The target is a bacterial protein containing a PII-uridylyltransferase/glutamine-synthetase adenylyltransferase domain. The site of interest is a mostly helical surface with adjoining loops, and the binder is a 119-residue nanobody.

Target sequence: MAQHAALTAERWSTFSFDQQILMIANEMHRAGKLTGADDGERRANAYERVLQLTDLTIRTSPRRAARRELLRWRDLAAALYVQPVGNRAEHEAAWRCLLRFTPEASRQLTA

Starting nanobody: DVQLVESGGGLVQAGGSLRLSCAASGFTISSYVVYWGRQAPGKGREWVSGILVSLGIIAYASSVKGRFTISRDNAKNTLYLQMNNLKPEDTALYYCARRPGKDINKLYWGQGTQVTVSS

Predicted structure:
């Protein structure tokens, strides 16, 4: 909550779509690594940031088709966030799906 | 002293509707991720729908999307599940639960309310 106080749609839109997708994917990757007994709050915070950034990208997206696909992806991410336990397979699938949104982001799928 | 008490279950014909309630005490429902789950005979627990009011987050399992609606009444500290167009496969014990907060390994849930959908 407090960690996002300064971010606005105007500031977010100064990043390219590629940059926005990569930033969301990095947050989602970090959430996927937070699986320890003491990581619950940090994992929740990382998912909250994923969803907040995704909503900013949807709000500032000029293309209707990209916005529609991001809304579908947001539904997947929201389901992962509100579920009682993490689902590693579904998390990985959603993360890989996000990375396919741009050519630059998709290069991480071969690393 | 966290408690969750479900009500509103019963026997209903296929295509019918029910509204489940979950009265919460010991915490403020809008400050946590709260959700509905269900368990059919001979099956594991299935997450149905969850909500975090503070961030405007609502999500549904694909099997219930478009038929079920999660909501809450903050004044009554109560979570709801409106279930429409019920099918026999929706037959289950429905429970509400709160995801762990700072006590990350403690999941709170109620005893559940039975929903039986006849064909």
């Amino acid at each position: 909550m407090a960690q996002h106080a300064a971010l606005t749609a105007e500031r977010w839109s100064t990043f390219s779509f590629d940059q926005q997708i990569l930033m969301i994917a990095n947050e989602m990757h970090r959430a996927g690594k937070l699986t320890g007994a003491d990581d619950g709050e940090r994992r929740a915070n990382a998912y909250e940031r994923v969803l907040q950034l995704t909503d900013l990208t949807i709000r500032t997206s000029p293309r209707r088709a990209a916005r529609r696909e991001l809304l579908r992806w947001r539904d997947l991410a929201a389901a992962l966030y509100v579920q009682p336990v993490g689902n590693r397979a579904e998390h990985e699938a959603a993360w890989r799906c996000l990375l396919r949104f741009t050519p630059e982001a998709s290069r991480q799928l071969t690393a | 002293d966290v408690q969750l008490v479900e009500s509103g279950g019963g026997l209903v014909q296929a295509g019918g509707s029910l509204r489940l309630s979950c009265a919460a005490s010991g915490f403020t429902i809008s400050s946590y991720v709260v959700y509905w789950g269900r368990q059919a005979p001979g099956k594991g627990r299935e997450w149905v729908s969850g909500i975090l009011v503070s961030l405007g987050i609502i999500a549904y399992a694909s099997s219930v999307k478009g038929r079920f609606t999660i909501s809450r009444d903050n004044a009554k500290n109560t979570l709801y599940l409106q279930m429409n167009n019920l099918k026999p496969e929706d037959t289950a014990l429905y429970y509400c639960a709160r995801r762990p907060g700072k006590d990350i390994n403690k999941l709170y849930w109620g005893q559940g309310t039975q929903v039986t959908v006849s064909s």

All structures and effects on binding here are computed estimates, untested by experiment. Each mutant is compared with the parent, the best design so far. The first parent is the starting nanobody, which cannot be placed reliably on the target.

Is the mutant with I to L at position 57, I to M at 104, N to L at 105 and L to Y at 107 predicted to bind better, worse or the same as the parent?

Worse. These substitutions in the binding loops CDR2 and CDR3 leave the nanobody without a reliable placement, so contacts cannot explain the drop.

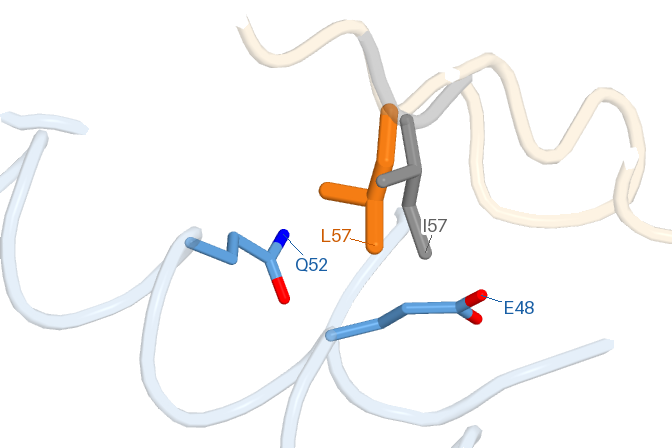
I to L at position 57 near target E48 and Q52, with the old side chain overlaid in gray, the new one orange and the target's residues blue. These views use one predicted model apiece and draw its polar contacts as dashes; the text follows the consensus of the predictions, so the two can differ.

Does changing V to I at position 33, L to W at 52, L to N at 55 and I to Y at 104 strengthen the binder's hold?

No, predicted binding gets weaker. The substitutions span all three CDRs and add aromatic bulk, but no dependable interface emerges to show which is responsible. The starting design remains the parent.

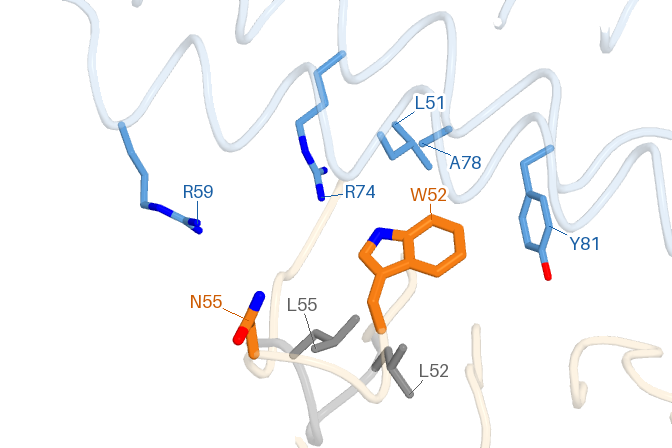
L to W at position 52 and L to N at 55, overlaid near target L51, R74 and Y81.

Does the mutant with V to I at position 33, G to V at 50, N to V at 105 and L to A at 107 outperform the parent?

Yes, by a large predicted margin, and it becomes the parent. A defined pose appears, with binder I33 in CDR1 against target Y81 and binder V50 in CDR2 against target V82. Neither CDR3 substitution makes steady contact. Covering this hydrophobic patch plausibly helps, though no single substitution can take the credit.

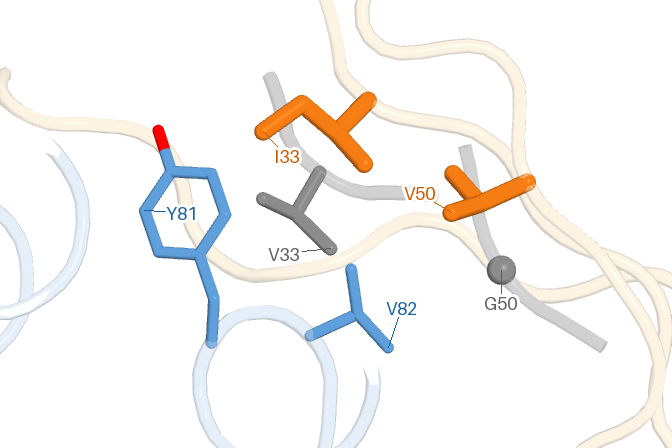
V to I at position 33 and G to V at 50, with target Y81 and V82.

With I to Y at position 57 and A to G at 59, is binding better, worse or the same?

Far worse, by prediction. In the parent's CDR2, I57 rests on target L51 and R74, and A59 on target D75. The mutant has no settled pose. Tyrosine may fit poorly where isoleucine sits, while glycine removes a contacting methyl group and loosens the backbone.

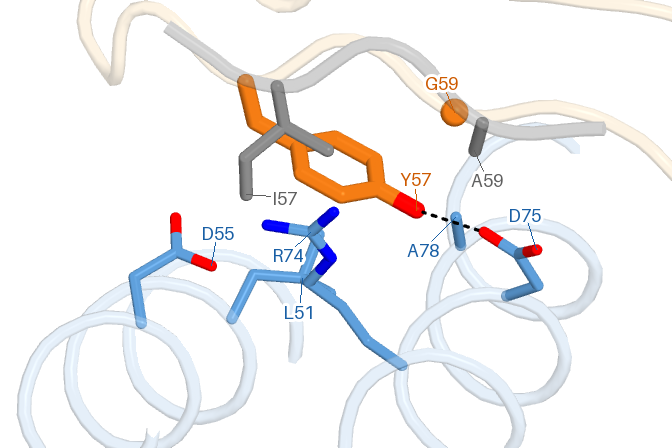
I to Y at position 57 and A to G at 59, with target L51, R74 and D75.

Do Y to I at position 35 and I to D at 57 tighten the binder's grip?

No, modeled binding gets much weaker and the placement becomes uncertain. The parent's Y35 in CDR1 lies against target V82, and its I57 against target L51 and R74. Aspartate could in principle pair with that arginine, but losing nonpolar surface at both positions probably outweighs any such gain.

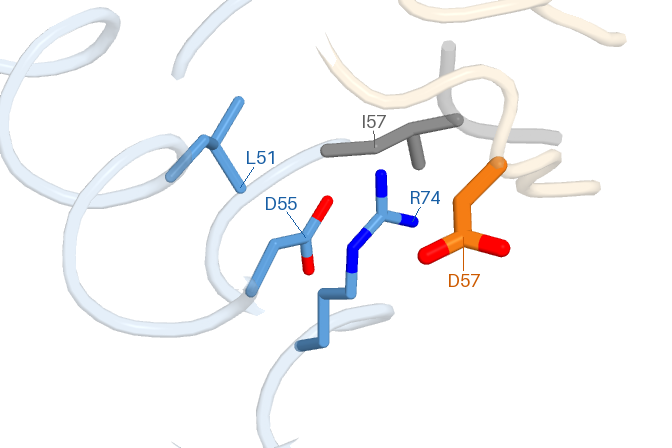
I to D at position 57, with target L51, D55 and R74.

Does the mutant with V to K at position 50, L to I at 52, I to F at 57 and R to I at 99 outperform the parent?

No, it is predicted to underperform badly, with no dependable pose. All four original residues make contact: binder V50 with target V82, L52 with Y81, and I57 with L51 and R74, while binder R99 in CDR3 hydrogen-bonds to target Y81 and touches V82. Losing that bond or putting a charge against valine could each be costly.

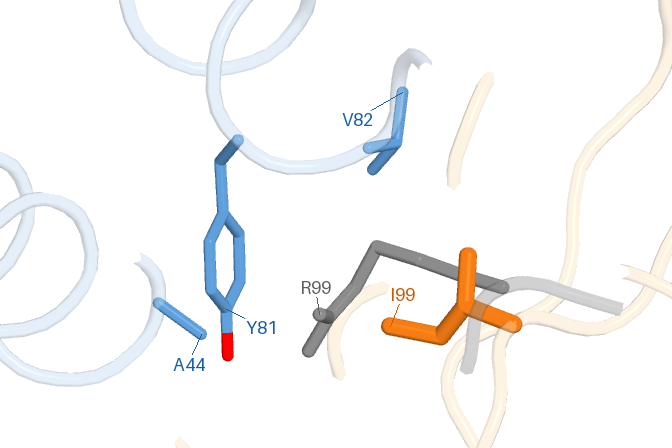
R to I at position 99, overlaid near target A44, Y81 and V82.

Is binding better, worse or the same with I to V at position 33, V to D at 105 and A to P at 107?

Worse in the model, and the pose is no longer clear. Of these parent residues, only I33 steadily touches the target, at Y81, and valine is a conservative replacement. The new charge or the proline may disturb CDR3, but the contacts do not settle the cause.

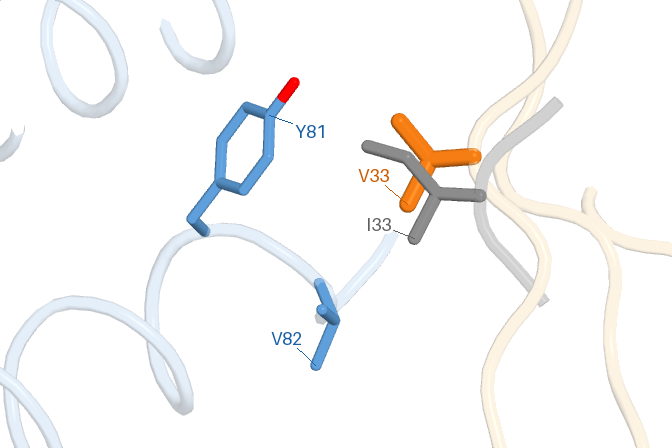
I to V at position 33, with target Y81 and V82.

Does changing I to F at position 33, Y to M at 35, I to A at 58 and K to N at 102 strengthen binding?

No, computed binding gets much weaker, with no reliable placement. In the parent, I33 and Y35 cover target Y81 and V82, I58 grazes target R74 and D75, and K102 lies along target E41. Reshaping CDR1 and removing a positive charge beside a glutamate are both plausible costs.

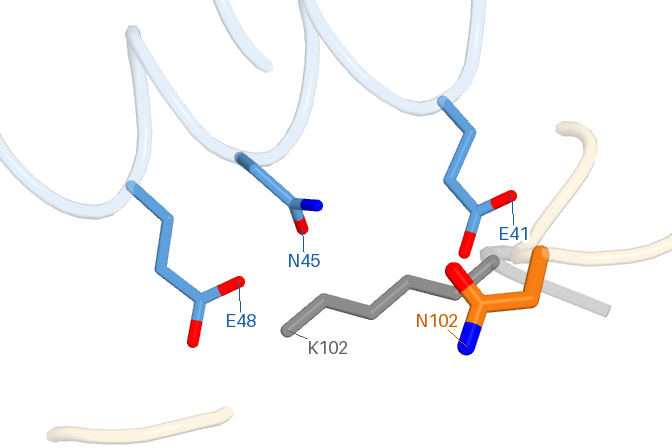
K to N at position 102, overlaid near target E41, N45 and E48.

Does the mutant with L to I at position 55 and I to F at 58 bind better than the parent?

No, it falls far short in the prediction and loses its defined pose. Binder L55 nestles against target E48, L51 and Q52, whereas binder I58 only brushes target R74 and D75. Isoleucine branches closer to the backbone than leucine and may spoil that fit, or the new ring may crowd CDR2.

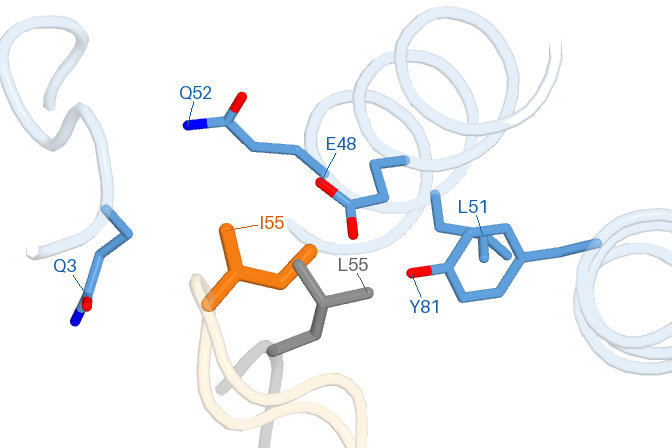
L to I at position 55, with target E48, L51 and Q52.

With Y to G at position 35, I to L at 57, I to V at 58 and R to N at 99, is the mutant better, worse or the same?

Worse, as modeled, and it sits differently. Binder G35 and N99 make no steady contact, giving up their predecessors' hold on target Y81 and V82. Binder residue 57 moves from target L51 and R74 to M23, E27 and L53, and residue 58 now skims target M23 and N26. The long side chains at 35 and 99 may help set the parent's orientation.

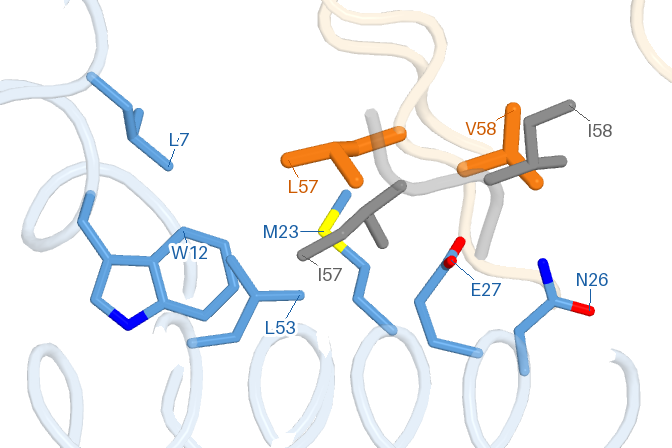
I to L at position 57 and I to V at 58, overlaid near target M23, N26, E27 and L53.

Do V to G at position 50, L to S at 52 and P to V at 100 strengthen the binder's hold?

Yes, predicted binding strengthens, and this mutant becomes the parent. Binder G50 and S52 give up close packing and merely graze target V82, while position 100 in CDR3 still makes no steady contact. The pose shifts: binder I33 gains target V82, and binder Y35 and framework W47 reach target P84. Binder Y35 leaves target V82, and binder L55 leaves target E48 and L51. Smaller CDR2 side chains may let the surfaces settle together more favorably, though removing the proline could also matter.

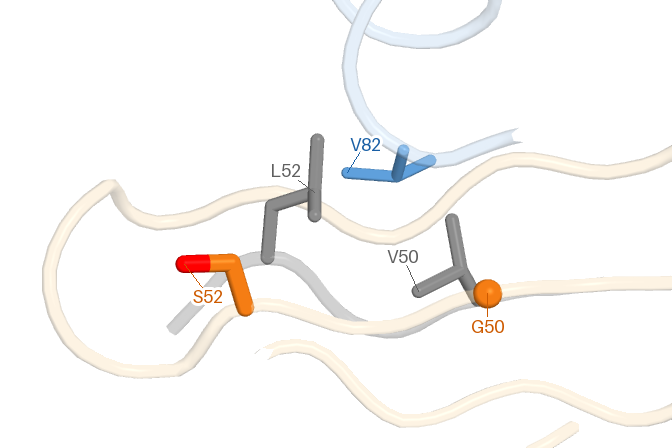
L to S at position 52 and V to G at 50, overlaid near target V82.

Does the mutant with I to N at position 33, I to T at 58, V to D at 105 and A to Q at 107 outperform this parent?

No, it is expected to do far worse, and its placement is uncertain. Binder I33 covers target Y81 and V82, and binder V105 now meets target V85, while 58 and 107 lack steady contacts. Polar replacements at the two hydrophobic contacts are the likeliest cost.

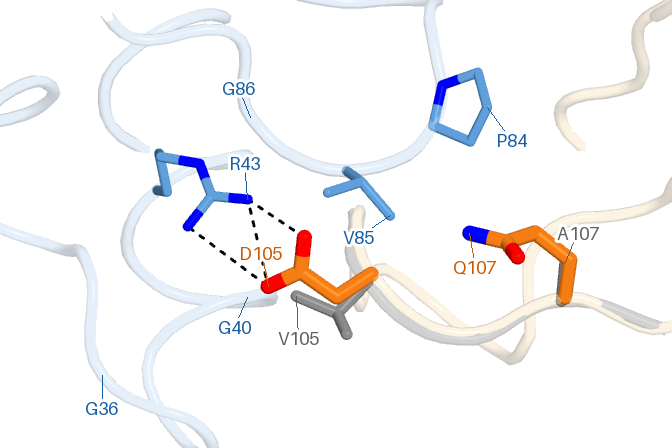
V to D at position 105 and A to Q at 107, with target R43, P84 and V85.

Is binding better, worse or the same with Y to F at position 35, G to Y at 50, S to V at 52 and I to F at 104?

Far worse in the prediction, with no settled pose. The parent's Y35 touches target P84, and its G50 and S52 skim target V82. Its I104 fits against target G40, R43 and Y47, with a backbone-to-backbone hydrogen bond to G40. Added bulk may crowd either region.

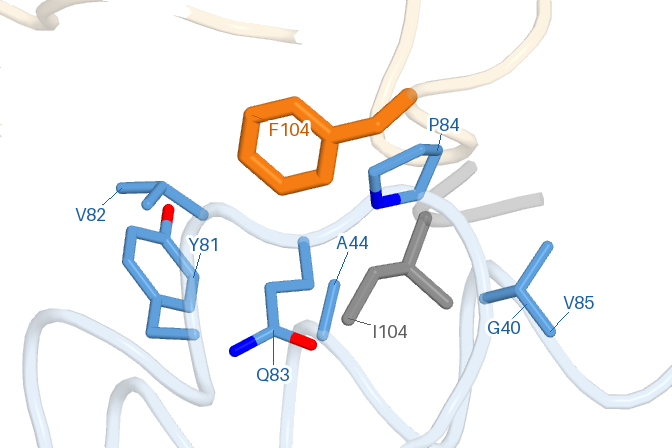
I to F at position 104, with target G40, A44, Y81 and V85.

Do I to E at position 33 and R to V at 99 make the binder hold more tightly?

No, modeled binding gets much weaker and the pose becomes unreliable. Glutamate puts a charge where binder I33 covers target Y81 and V82. Valine's side chain cannot replace the hydrogen bond from binder R99 to the backbone of target Y81. Either could undermine this patch.

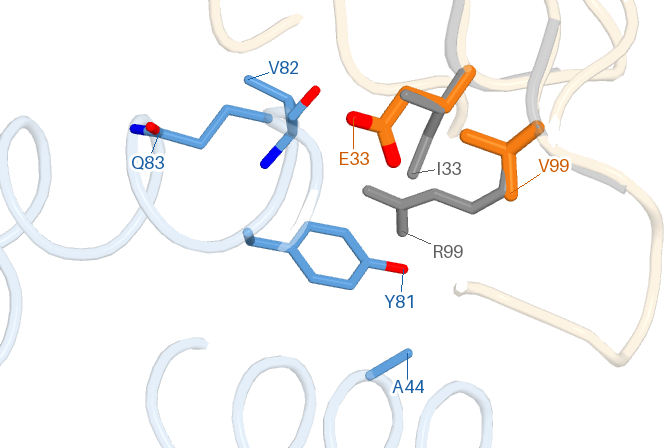
I to E at position 33 and R to V at 99, overlaid near target Y81 and V82.

Does the mutant with I to V at position 33 and V to N at 105 outperform the parent?

Yes, it is predicted to bind better, and both substitutions carry forward. Binder V33 still covers target Y81 and V82. Binder N105 keeps the contact with target V85 and adds hydrogen bonds to the backbone of target G36 and A37, while binder W47 gains one to the backbone of target V82. An amide suits exposed loop backbone, so these bonds plausibly explain the gain, although neither substitution is tested alone.

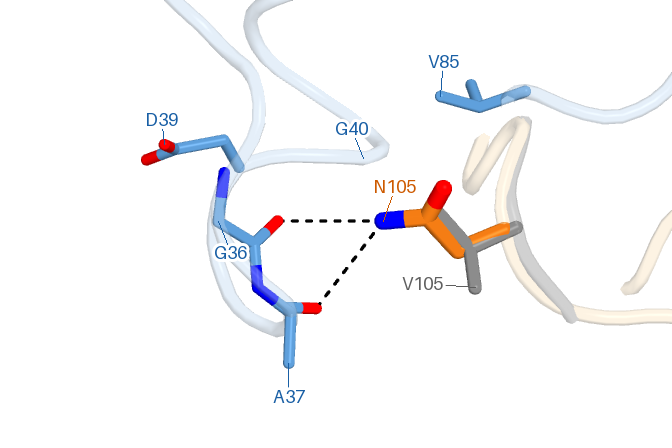
V to N at position 105, with target G36, A37 and V85.

With V to I at position 33, G to R at 56 and I to M at 57, is binding better, worse or the same?

Worse, by prediction. Binder residue 33 keeps its partners, and R56 only brushes target R74, as glycine does. Binder M57 retains target A78 and Y81 but trades V82 for L51, and binder W47 loses its hydrogen bond. A looser hold around target V82 may be the cause.

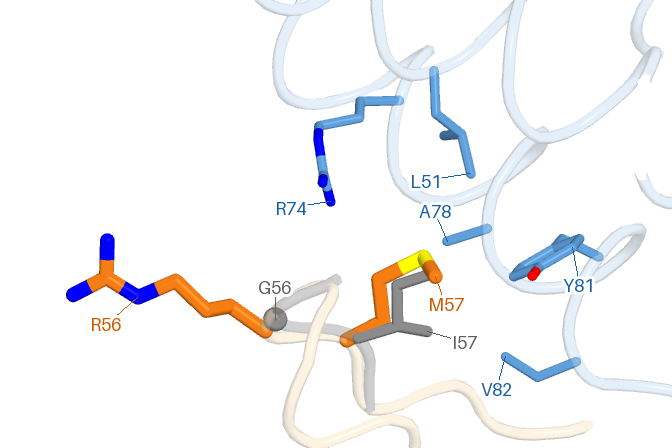
I to M at position 57 and G to R at 56, with target L51, R74, A78, Y81 and V82.

Does changing Y to M at position 35, G to W at 56, I to M at 57 and N to Y at 105 strengthen binding?

No, computed binding gets weaker despite new contacts. Binder Y105 swaps hydrogen bonds with target G36 and A37 for ones with R43 and the L34 backbone. Binder M35 keeps target P84, which binder W109 now reaches, and binder I104 gains target Y81. However, binder W56 finds no steady partner, M57 leaves target Y81 and V82, and binder W47 and L55 lose their hydrogen bonds to target V82 and R74. These losses appear to outweigh the gains.

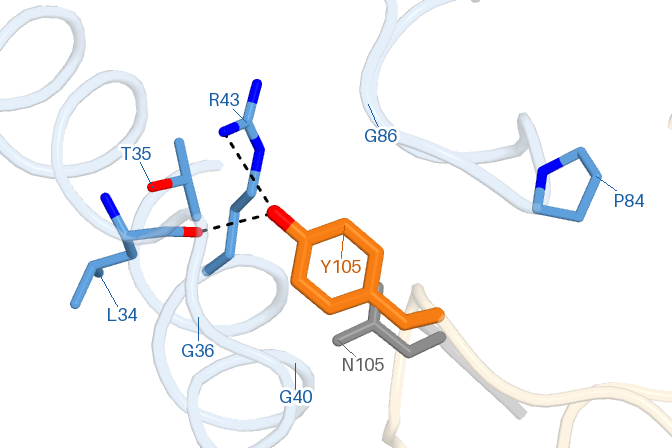
N to Y at position 105, with target L34, G40 and R43.

Does the mutant with G to I at position 50, R to F at 99 and N to T at 105 outperform the parent?

No, it is predicted to underperform greatly and cannot be placed reliably. Isoleucine adds bulk beside target V82, phenylalanine cannot supply arginine's hydrogen bond to target Y81, and threonine may be too short to reach target G36 and A37.

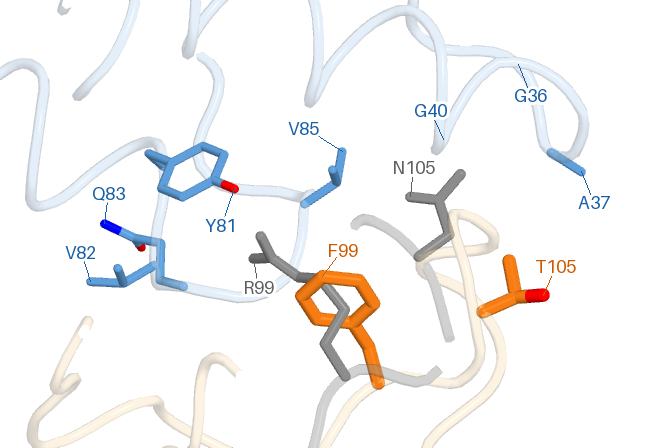
N to T at position 105 and R to F at 99, overlaid near target G36, A37 and Y81.

The best design overall is the parent produced by I to V at position 33 and V to N at 105: DVQLVESGGGLVQAGGSLRLSCAASGFTISSYVVYWGRQAPGKGREWVSGISVSLGIIAYASSVKGRFTISRDNAKNTLYLQMNNLKPEDTALYYCARRVGKDINKAYWGQGTQVTVSS

It has a confidently modeled interface and is predicted to bind far better than the start. Positions 33, 50 and 105 have reverted, leaving only L to S at position 52, P to V at 100 and L to A at 107. None is a main contact, which suggests that they act indirectly, perhaps through clearance or loop shape.

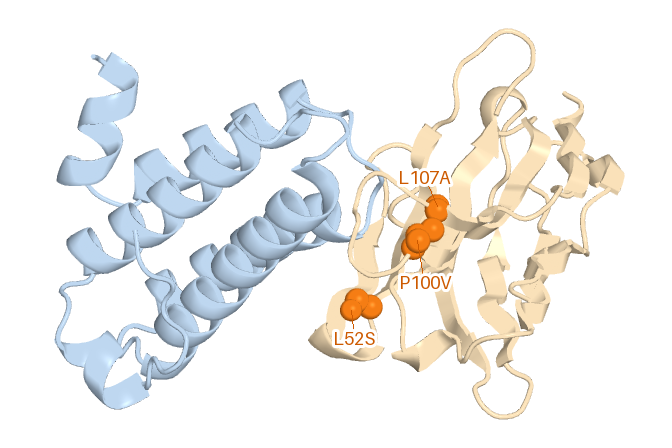
The whole final complex, with the target pale blue, the binder pale orange and side chains that differ from the start as orange spheres.

The predictions favor a binder that covers the target's A78 to P84 stretch with well-fitted, largely nonpolar side chains: aliphatic V33, L55 and I57, small A59, and aromatic Y35 and W47. They also favor hydrogen bonds to the target's backbone, from binder R99 to Y81, W47 to V82, and N105 to G36 and A37. In CDR3, aliphatic I104 fits among target G40, R43, Y47 and V85, and D103 rests on target G40. The binder's positive K102 forms a salt bridge with target E48 and a hydrogen bond with target N45.

Because every mutant combines substitutions, the cautions are tentative. The predictions favor keeping binder positions 50 and 52 small, and they disfavor polar or aromatic residues at 33, aromatics at 104, aspartate at 105 and replacement of I57 or R99.